The surface this binder covers has two parts: one face of a long helix, where small and hydrophobic residues lie among charged ones, and a neighboring patch of strands and loops that offers backbone hydrogen bonds. Both belong to the target, the YorD domain-containing protein of bacteriophage SP-beta.

Target sequence: MNKALAIKQLYPNAELGKDYSVRDDGEGQFIDKWSLDDPMPSDEALAAAWQEYLKLNNEKPMSQVDTQLLLIGEQLAQEKIARQQSDRMNAMLGQQIAEMKIEILQLKGGVTDES

Starting minibinder sequence: GVEEKQERFLRLLDEFARAMEEIFAAYAPEKREDFRRILADLREIVEVLLEALPPEYHLSIAKFVYAYLRTVTKAAGVPLSVDLFQRFYEKVRQ

The two are predicted to dock like this:
């Protein structure tokens, strides 16, 4: 369901980004700004408006191509995030090895000086 | 033709990506460079999809862009702007 379009279906004169705003936190879409005098619509009202939007705009349910591209989009993004995390871990390990080398040299220097 | 529609899609994506980066940087400035790289990678993937799929699939590619960016912004704790995406999507539809 697209809440931005469902709201536009209920309030055709409302301007997205000005009269209301919608965000997606990864768990779903939510209304984060509501400046209309009307009360914020219920989830049931939004669901009904979304179905009416699909009907009036001759929009079909998600195709097989849409479903595959949504899945691929999520999977590729997850792979990119994982790669960035691995790169950070490799950089941290390299820094830790360099610090250990400095510590070893200081211990060797300290032992030499005392002896 | 096809090449003109592909170029138009990429121009619209670039506008959307720039706006998204500014919002993302306002929420998580320390992650801006990582997000910029993710946007550059997204653009490269979209170029491949545009070459592989005819123009009737451009709205499907826009849905791919949404899923990709939602996954990235969720991982960063930054909410994705549906306002900006919807503007991009409607321009692609035209």
């Amino acid at each position: 369901m697209n809440k931005a379009l469902a709201i536009k279906q209920l309030y055709p004169n409302a301007e997205l980004g000005k009269d209301y705003s919608v965000r997606d936190d990864g768990e779903g879409q939510f209304i984060d700004k509501w400046s209309l005098d009307d009360p914020m619509p219920s989830d049931e009202a939004l669901a009904a408006a979304w179905q009416e939007y699909l009907k009036l705009n001759n929009e079909k349910p998600m195709s097989q191509v849409d479903t595959q591209l949504l899945l691929i989009g999520e999977q590729l993004a997850q792979e990119k995030i994982a790669r960035q995390q691995s790169d950070r871990m490799n950089a941290m390990l390299g820094q830790q090895i360099a610090e250990m080398k400095i510590e070893i040299l200081q211990l060797k220097g300290g032992v030499t000086d005392e002896s | 033709g096809v090449e003109e529609k592909q170029e138009r899609f990429l121009r619209l994506l670039d506008e959307f990506a720039r706006a998204m980066e500014e919002i993302f940087a306002a929420y998580a400035p320390e992650k801006r460079e990582d997000f910029r790289r993710i946007l550059a990678d997204l653009r490269e993937i979209v170029e491949v999809l545009l070459e592989a799929l005819p123009p009737e699939y451009h709205l499907s590619i826009a849905k791919f862009v949404y899923a990709y960016l939602r996954t990235v912004t969720k991982a960063a704790g930054v909410p994705l702007s549906v306002d900006l995406f919807q503007r991009f999507y409607e321009k692609v539809r035209q």

The binder's second and third helices lie along the target's long helix, from V65 to R88. The third helix also reaches the strand patch around the target's D24, where it is joined by the following loop and the fourth helix.

All structures and binding effects described here are computed, and only experiments could confirm them. Each mutant is made from the best design so far, called the template, and is compared with it. The starting design is the first template.

One would expect the Y68E mutant to bind the target far more weakly than the template does. Y68, in the binder's third helix, rests against G73, L76 and A77 of the target, a nonpolar patch whose small residues leave room for a ring. With glutamate there, the complex cannot be modelled with confidence, so there are no new contacts to inspect. The likely problem is that a charged group replaces the ring at a site where it would have to shed water. The template keeps its tyrosine.

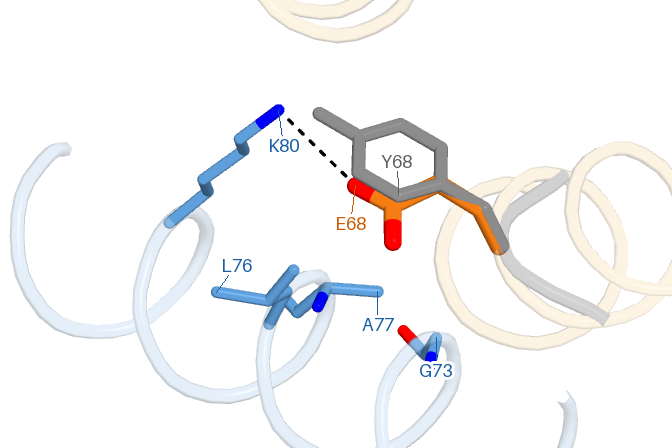
Y68E beside the target's G73, L76, A77 and K80, with the old side chain in gray, the new one in orange and target residues in blue. In every panel, a dashed line is a polar contact in that particular model; the text goes by what most predictions agree on, which may be fewer bonds.

I45G, when placed in the template, shifts predicted binding favorably. I45 in the binder's second helix touches the target's L76, whereas glycine makes no lasting contact. In the third helix, K63 now reaches the target's L70 and T71 its E74, while the salt bridge from binder D41 to target K80 disappears. Glycine usually costs a helix some stability, but removing bulk here may let the neighboring helix settle against the target. This mutant becomes the template.

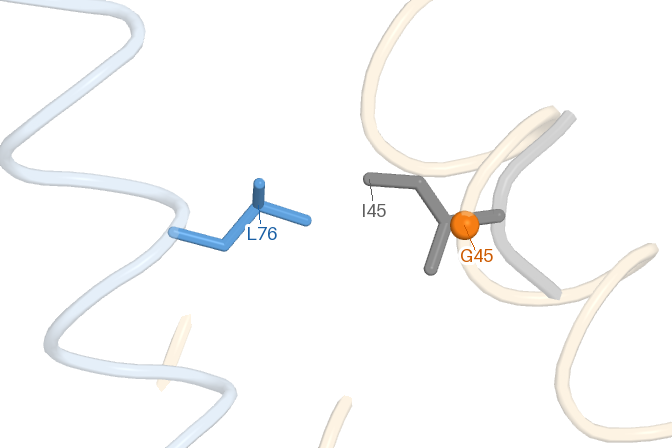
I45G beside the target's L76.

With Y66N and S81L in place, the target is predicted to be engaged far worse than by the template. Y66, in the binder's third helix, lies against the target's D24 and hydrogen-bonds to both D24 and Q29. The shorter asparagine holds none of these contacts, and binder K63 also leaves target L70. Position 81, in a binder loop, only grazes the target as either serine or leucine. The lost tyrosine is therefore the likelier cause, although the pair does not separate the two effects. Neither substitution is kept.

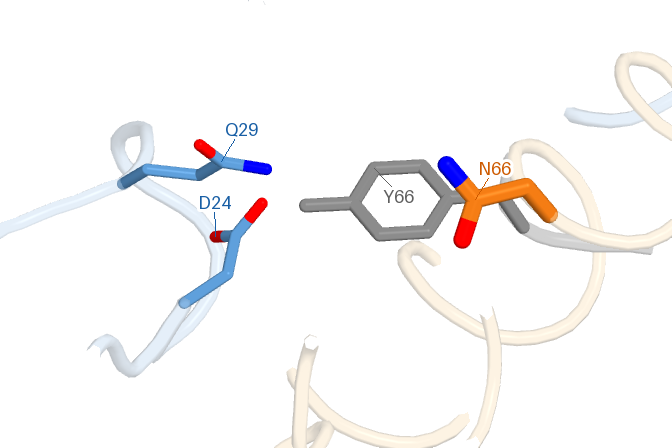
Y66N with the target's D24 and Q29.

Carrying D34V, the binder is expected to bind the target less readily. D34 in its second helix forms a salt bridge with the target's R88 and meets the target's Q84 through both packing and a backbone hydrogen bond. Valine retains only the packing. This end of the target helix is polar and positively charged, so a hydrophobic side chain is probably a poor exchange for a carboxylate. The aspartate stays.

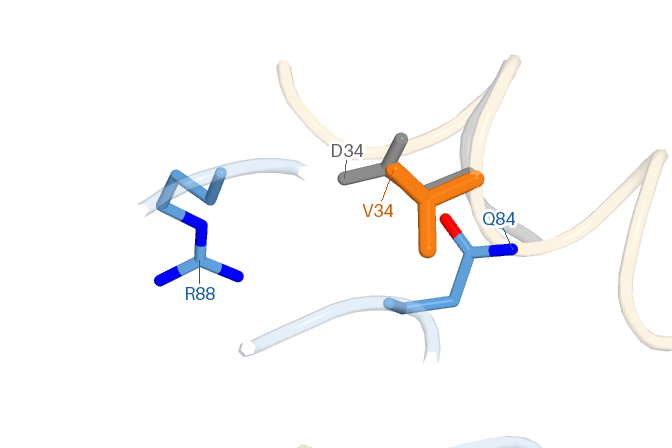
D34V with the target's Q84 and R88.

The L80A mutant loses predicted affinity. Binder L80, in the loop before the fourth helix, makes a backbone-to-backbone hydrogen bond with target D24, and alanine preserves it. Elsewhere, binder Y66 loses its hydrogen bond to target Q29, while binder D41 regains its bridge to target K80 and binder K74 touches target D25. These mixed changes give no clear explanation, though leucine may help hold the loop and its neighbors in position. The template is unchanged.

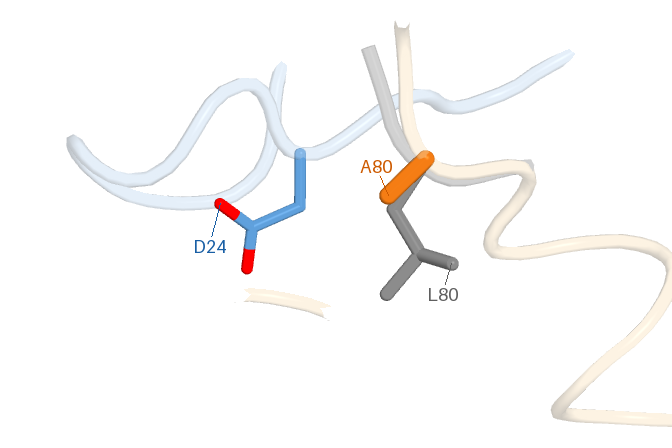
L80A next to the target's D24.

Against the target, the D83T mutant is computed to perform worse than the template. D83, in the binder's fourth helix, fits against the target's L16 and S21 and hydrogen-bonds to S21 and the backbone of V22. Threonine keeps those bonds and adds a backbone-to-backbone bond with V22, but no longer packs against S21. Binder Y66 and R70 also lose their packing on target D24 and G26, respectively. A side chain that branches close to the backbone may spoil the fit by more than an extra hydrogen bond repays. The substitution is dropped.

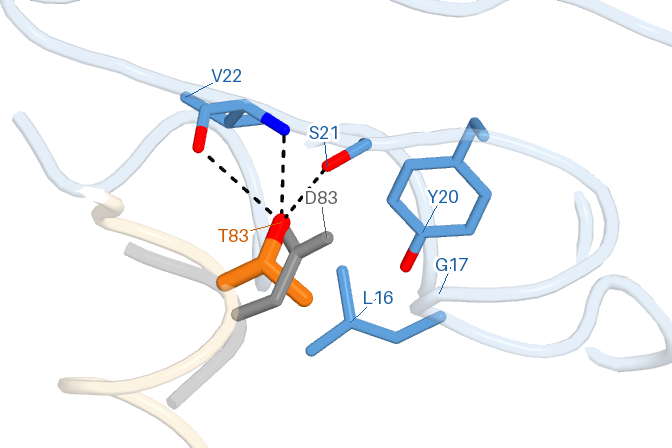
D83T among the target's L16, G17, Y20, S21 and V22.

One would expect the mutant combining R37E and Y57D to bind about as tightly as the template. In the binder's second helix, R37 only brushes the target's Q84, whereas glutamate hydrogen-bonds to it and forms a salt bridge with the target's K80. That lysine also gains contacts with binder I38 and D41. Meanwhile, Y57 in a binder loop rests on the target's V65, which aspartate hardly reaches. A gain at one site may cancel a loss at the other, or both may matter little. Neither is carried forward.

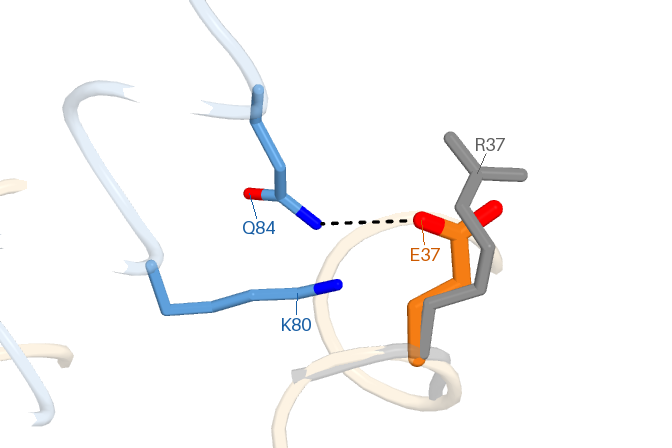
R37E with the target's K80 and Q84.

Placing I23D in the template gives a favorable shift in predicted binding. I23, in the binder's first helix, has no persistent contact with the target, but aspartate forms a salt bridge with the target's R23. That arginine also gains packing and a hydrogen bond from binder Y27, and a backbone hydrogen bond from binder P79. In exchange, binder R70 loses its bridge to target D24, and binder Q86 lets go of target N2 and L5. A complementary charge plausibly holds the arginine where other groups can reach it. I23D joins I45G in the template.

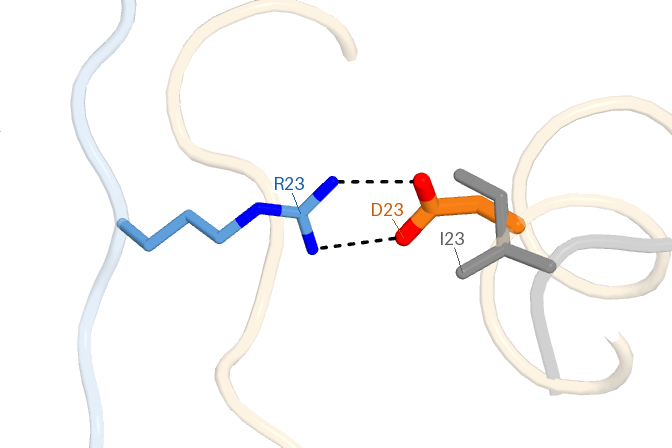
I23D with the target's R23.

With S81N in place, the target should be engaged about as well as by the template. Serine in this binder loop skims the target's V22 and R23, and asparagine settles against R23. Binder I38 adds contacts with target K80 and I81, as does binder V82 with target D24. Extra contacts in a model need not bring better predicted binding, and the serine is retained.

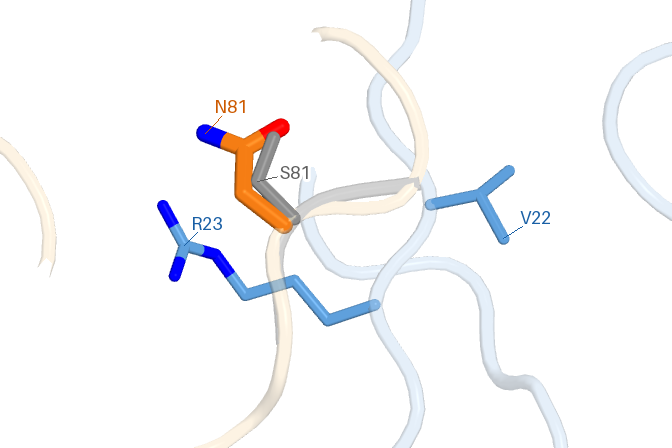
S81N beside the target's V22 and R23.

Given I61L, the binder is predicted to bind much as before. Both isomers, at this position in the third helix, make only glancing contact with the target's L69. Binder L53 now lies against L69, and binder Q86 recovers its hydrogen bond to target N2, without evident benefit. A conservative exchange at the margin of the interface probably changes too little to matter. It is not adopted.

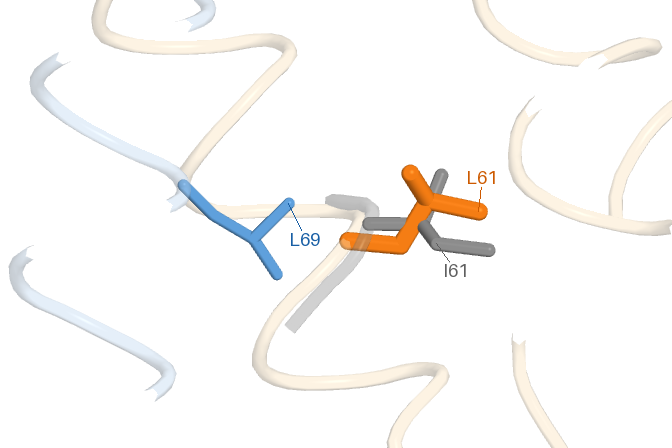
I61L near the target's L69.

The mutant with S60V and K63Y loses modelled affinity. Both positions, in the binder's third helix, face the target's D66: serine gives it a hydrogen bond and lysine a salt bridge. The replacements offer only packing, valine against the target's D66 and L69 and tyrosine against its L70. Binder R70 gains salt bridges to target D24 and E74, but binder Y57, F64 and A67 each lose a contact along the target helix. Leaving D66 without these polar partners is a plausible cost, though it cannot be assigned to either substitution alone. Both are set aside.

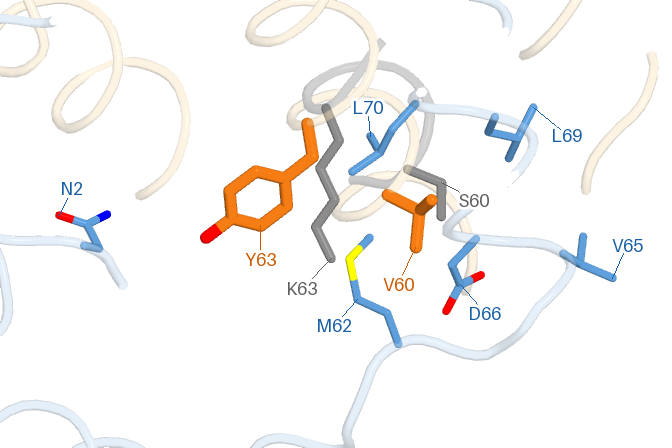
S60V and K63Y with nearby target residues, including V65, D66, L69 and L70.

Against the target, the Y68F mutant is predicted to perform on par with the template. Phenylalanine covers the target's G73, L76 and A77 just as tyrosine does. Read alongside Y68E, this suggests that the ring does the work at this position and the hydroxyl is dispensable. With no gain from the change, tyrosine remains.

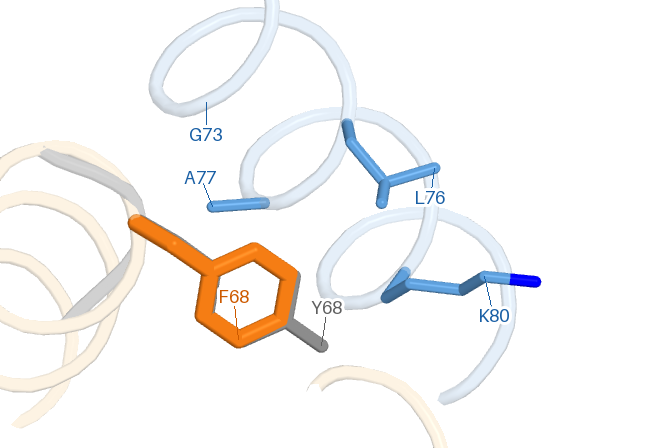
Y68F with the target's G73, L76, A77 and K80.

One would expect the mutant bearing Q86A and R87V to bind more tightly than the template. Both positions are in the binder's fourth helix. Glutamine at 86 leans on the target's L16, whereas alanine meets its L5. Arginine at 87 has no stable contact, and valine lightly touches the target's L16. Binder Y89 gains packing and a hydrogen bond with target E59, and binder V82 reaches target D24, while binder P79 and D83 leave target F30 and G17, respectively. Smaller nonpolar side chains may seat this helix better beside the two leucines, but the credit belongs to the pair. Both enter the template.

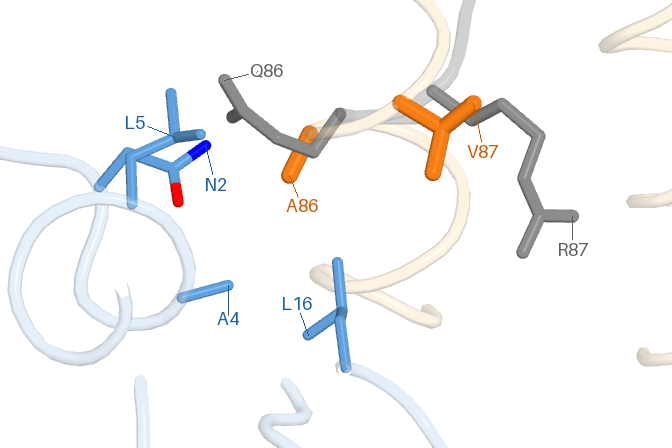
Q86A and R87V with the target's N2, A4, L5 and L16.

Y27R, when placed in this template, leaves predicted binding about where it was. Y27 in the binder's first helix lies against the target's R23 and hydrogen-bonds to it. Arginine keeps the packing, loses the bond and brings two positive charges close together. The contacts do not explain why this is tolerated, though binder D23 may soften the repulsion. The template keeps Y27.

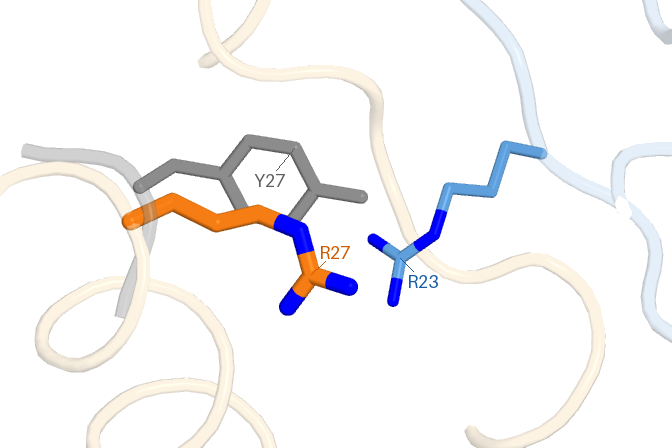
Y27R beside the target's R23.

With D83N in place, the modelled binder engages the target about as well as the template does. Asparagine still fits against the target's L16 and S21 and bonds to the backbone of its V22, while trading the hydrogen bond with S21 for one with the backbone of target Y20. Asparagine has nearly the shape of aspartate and threonine does not, so the two mutants suggest that shape matters more here than charge. The aspartate stays.

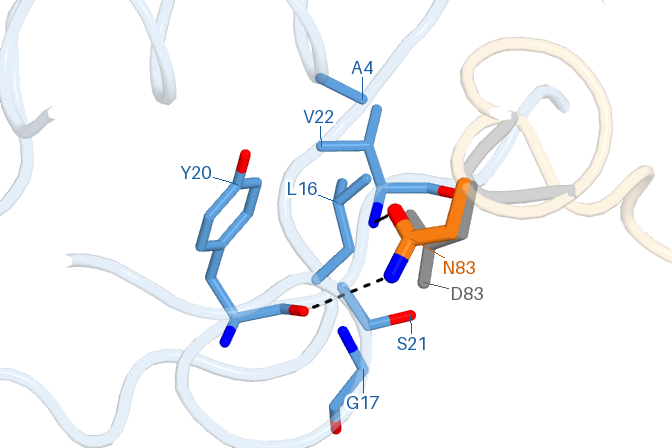
D83N among target residues including L16, Y20, S21 and V22.

Carrying L53G and Y68F, the binder is expected to bind about as readily as before. L53, in a binder loop, has only a marginal contact with the target's L69, so glycine gives up little at the interface. Phenylalanine at 68 preserves tyrosine's packing on the target's G73, L76, A77 and K80, in keeping with the earlier result for Y68F alone. Neither substitution is taken up.

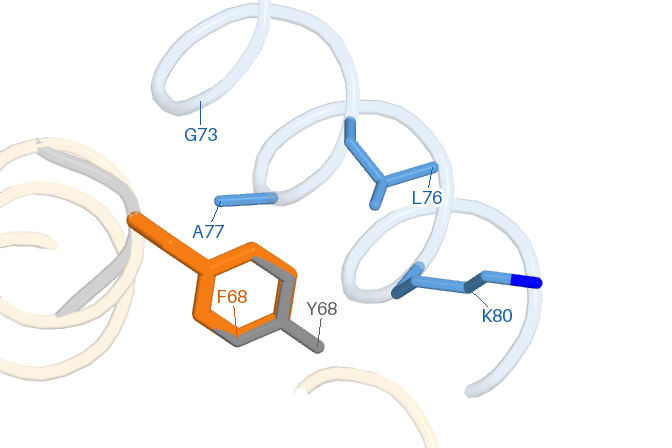
Y68F against the target's G73, L76, A77 and K80.

The S81N mutant, made this time from the template containing Q86A and R87V, keeps its predicted affinity. Asparagine again replaces serine's faint contacts with target V22 and R23 by firmer packing on R23. The same result in two backgrounds suggests that this packing adds little, and the template stays as it is.

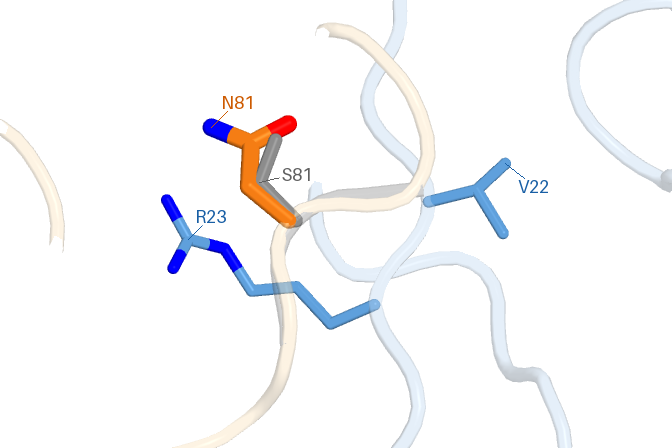
S81N with the target's V22 and R23.

Against the target, the K74Y mutant is computed to perform on par with the template. K74, late in the binder's third helix, lies over G26 in a target loop and forms a salt bridge with the adjacent E27. Tyrosine keeps only the glycine contact. Salt bridges exposed to water often contribute little, which may be the case here. The lysine is kept.

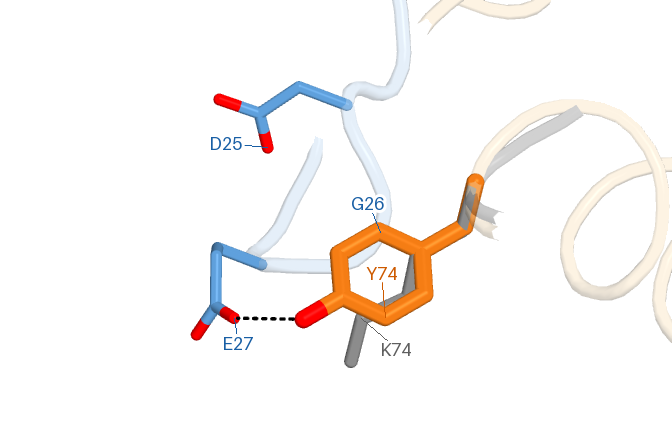
K74Y beside the target's D25, G26 and E27.

One would expect the K74T mutant to bind about as tightly as the template. Threonine also touches the target's G26 without bridging to its E27, and binder R70 loses its own contact with G26. Since lysine, a large aromatic residue and a small polar one fare alike, this position appears to demand neither a charge nor a particular size. The substitution is not carried forward.

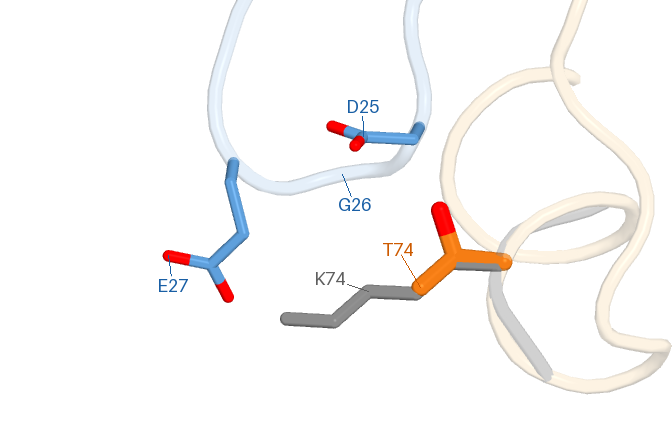
K74T beside the target's D25, G26 and E27.

The best design overall is the template carrying I23D, I45G, Q86A and R87V. Its predicted binding is far better than that of the starting design, and its interface is modelled with confidence.

Final sequence: GVEEKQERFLRLLDEFARAMEEDFAAYAPEKREDFRRILADLREGVEVLLEALPPEYHLSIAKFVYAYLRTVTKAAGVPLSVDLFAVFYEKVRQ

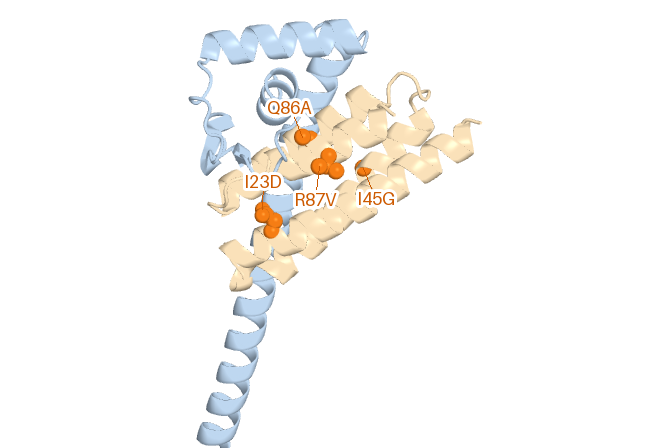
The whole final complex, with the target in pale blue, the binder in pale orange and the side chains that differ from the start as orange spheres.

Along the target's long helix, the predictions favor a nonpolar center with polar partners at either end. Binder position 68 suits an aromatic ring, tyrosine or phenylalanine, over the target's G73, L76 and A77, while nearby position 45 does better with glycine than isoleucine. Binder F64 also lies in this center, though no mutant tests it. At the ends, the favored arrangement has binder S60 and K63 facing target D66, and binder D34 facing target R88.

On the strand patch, the predictions favor aspartate at binder position 23 opposite the target's R23, leucine at binder position 80, and aspartate or asparagine at 83. Paired substitutions also support keeping binder Y66 against target D24 and Q29, and using alanine and valine together at binder positions 86 and 87. Binder positions 27, 61 and 74 tolerate the replacements tried, and 81 accepts asparagine. The predictions argue against putting an acidic side chain on the nonpolar center, stripping the target's D66 or R88 of polar partners, shortening binder L80 or probably Y66, and placing threonine at binder position 83.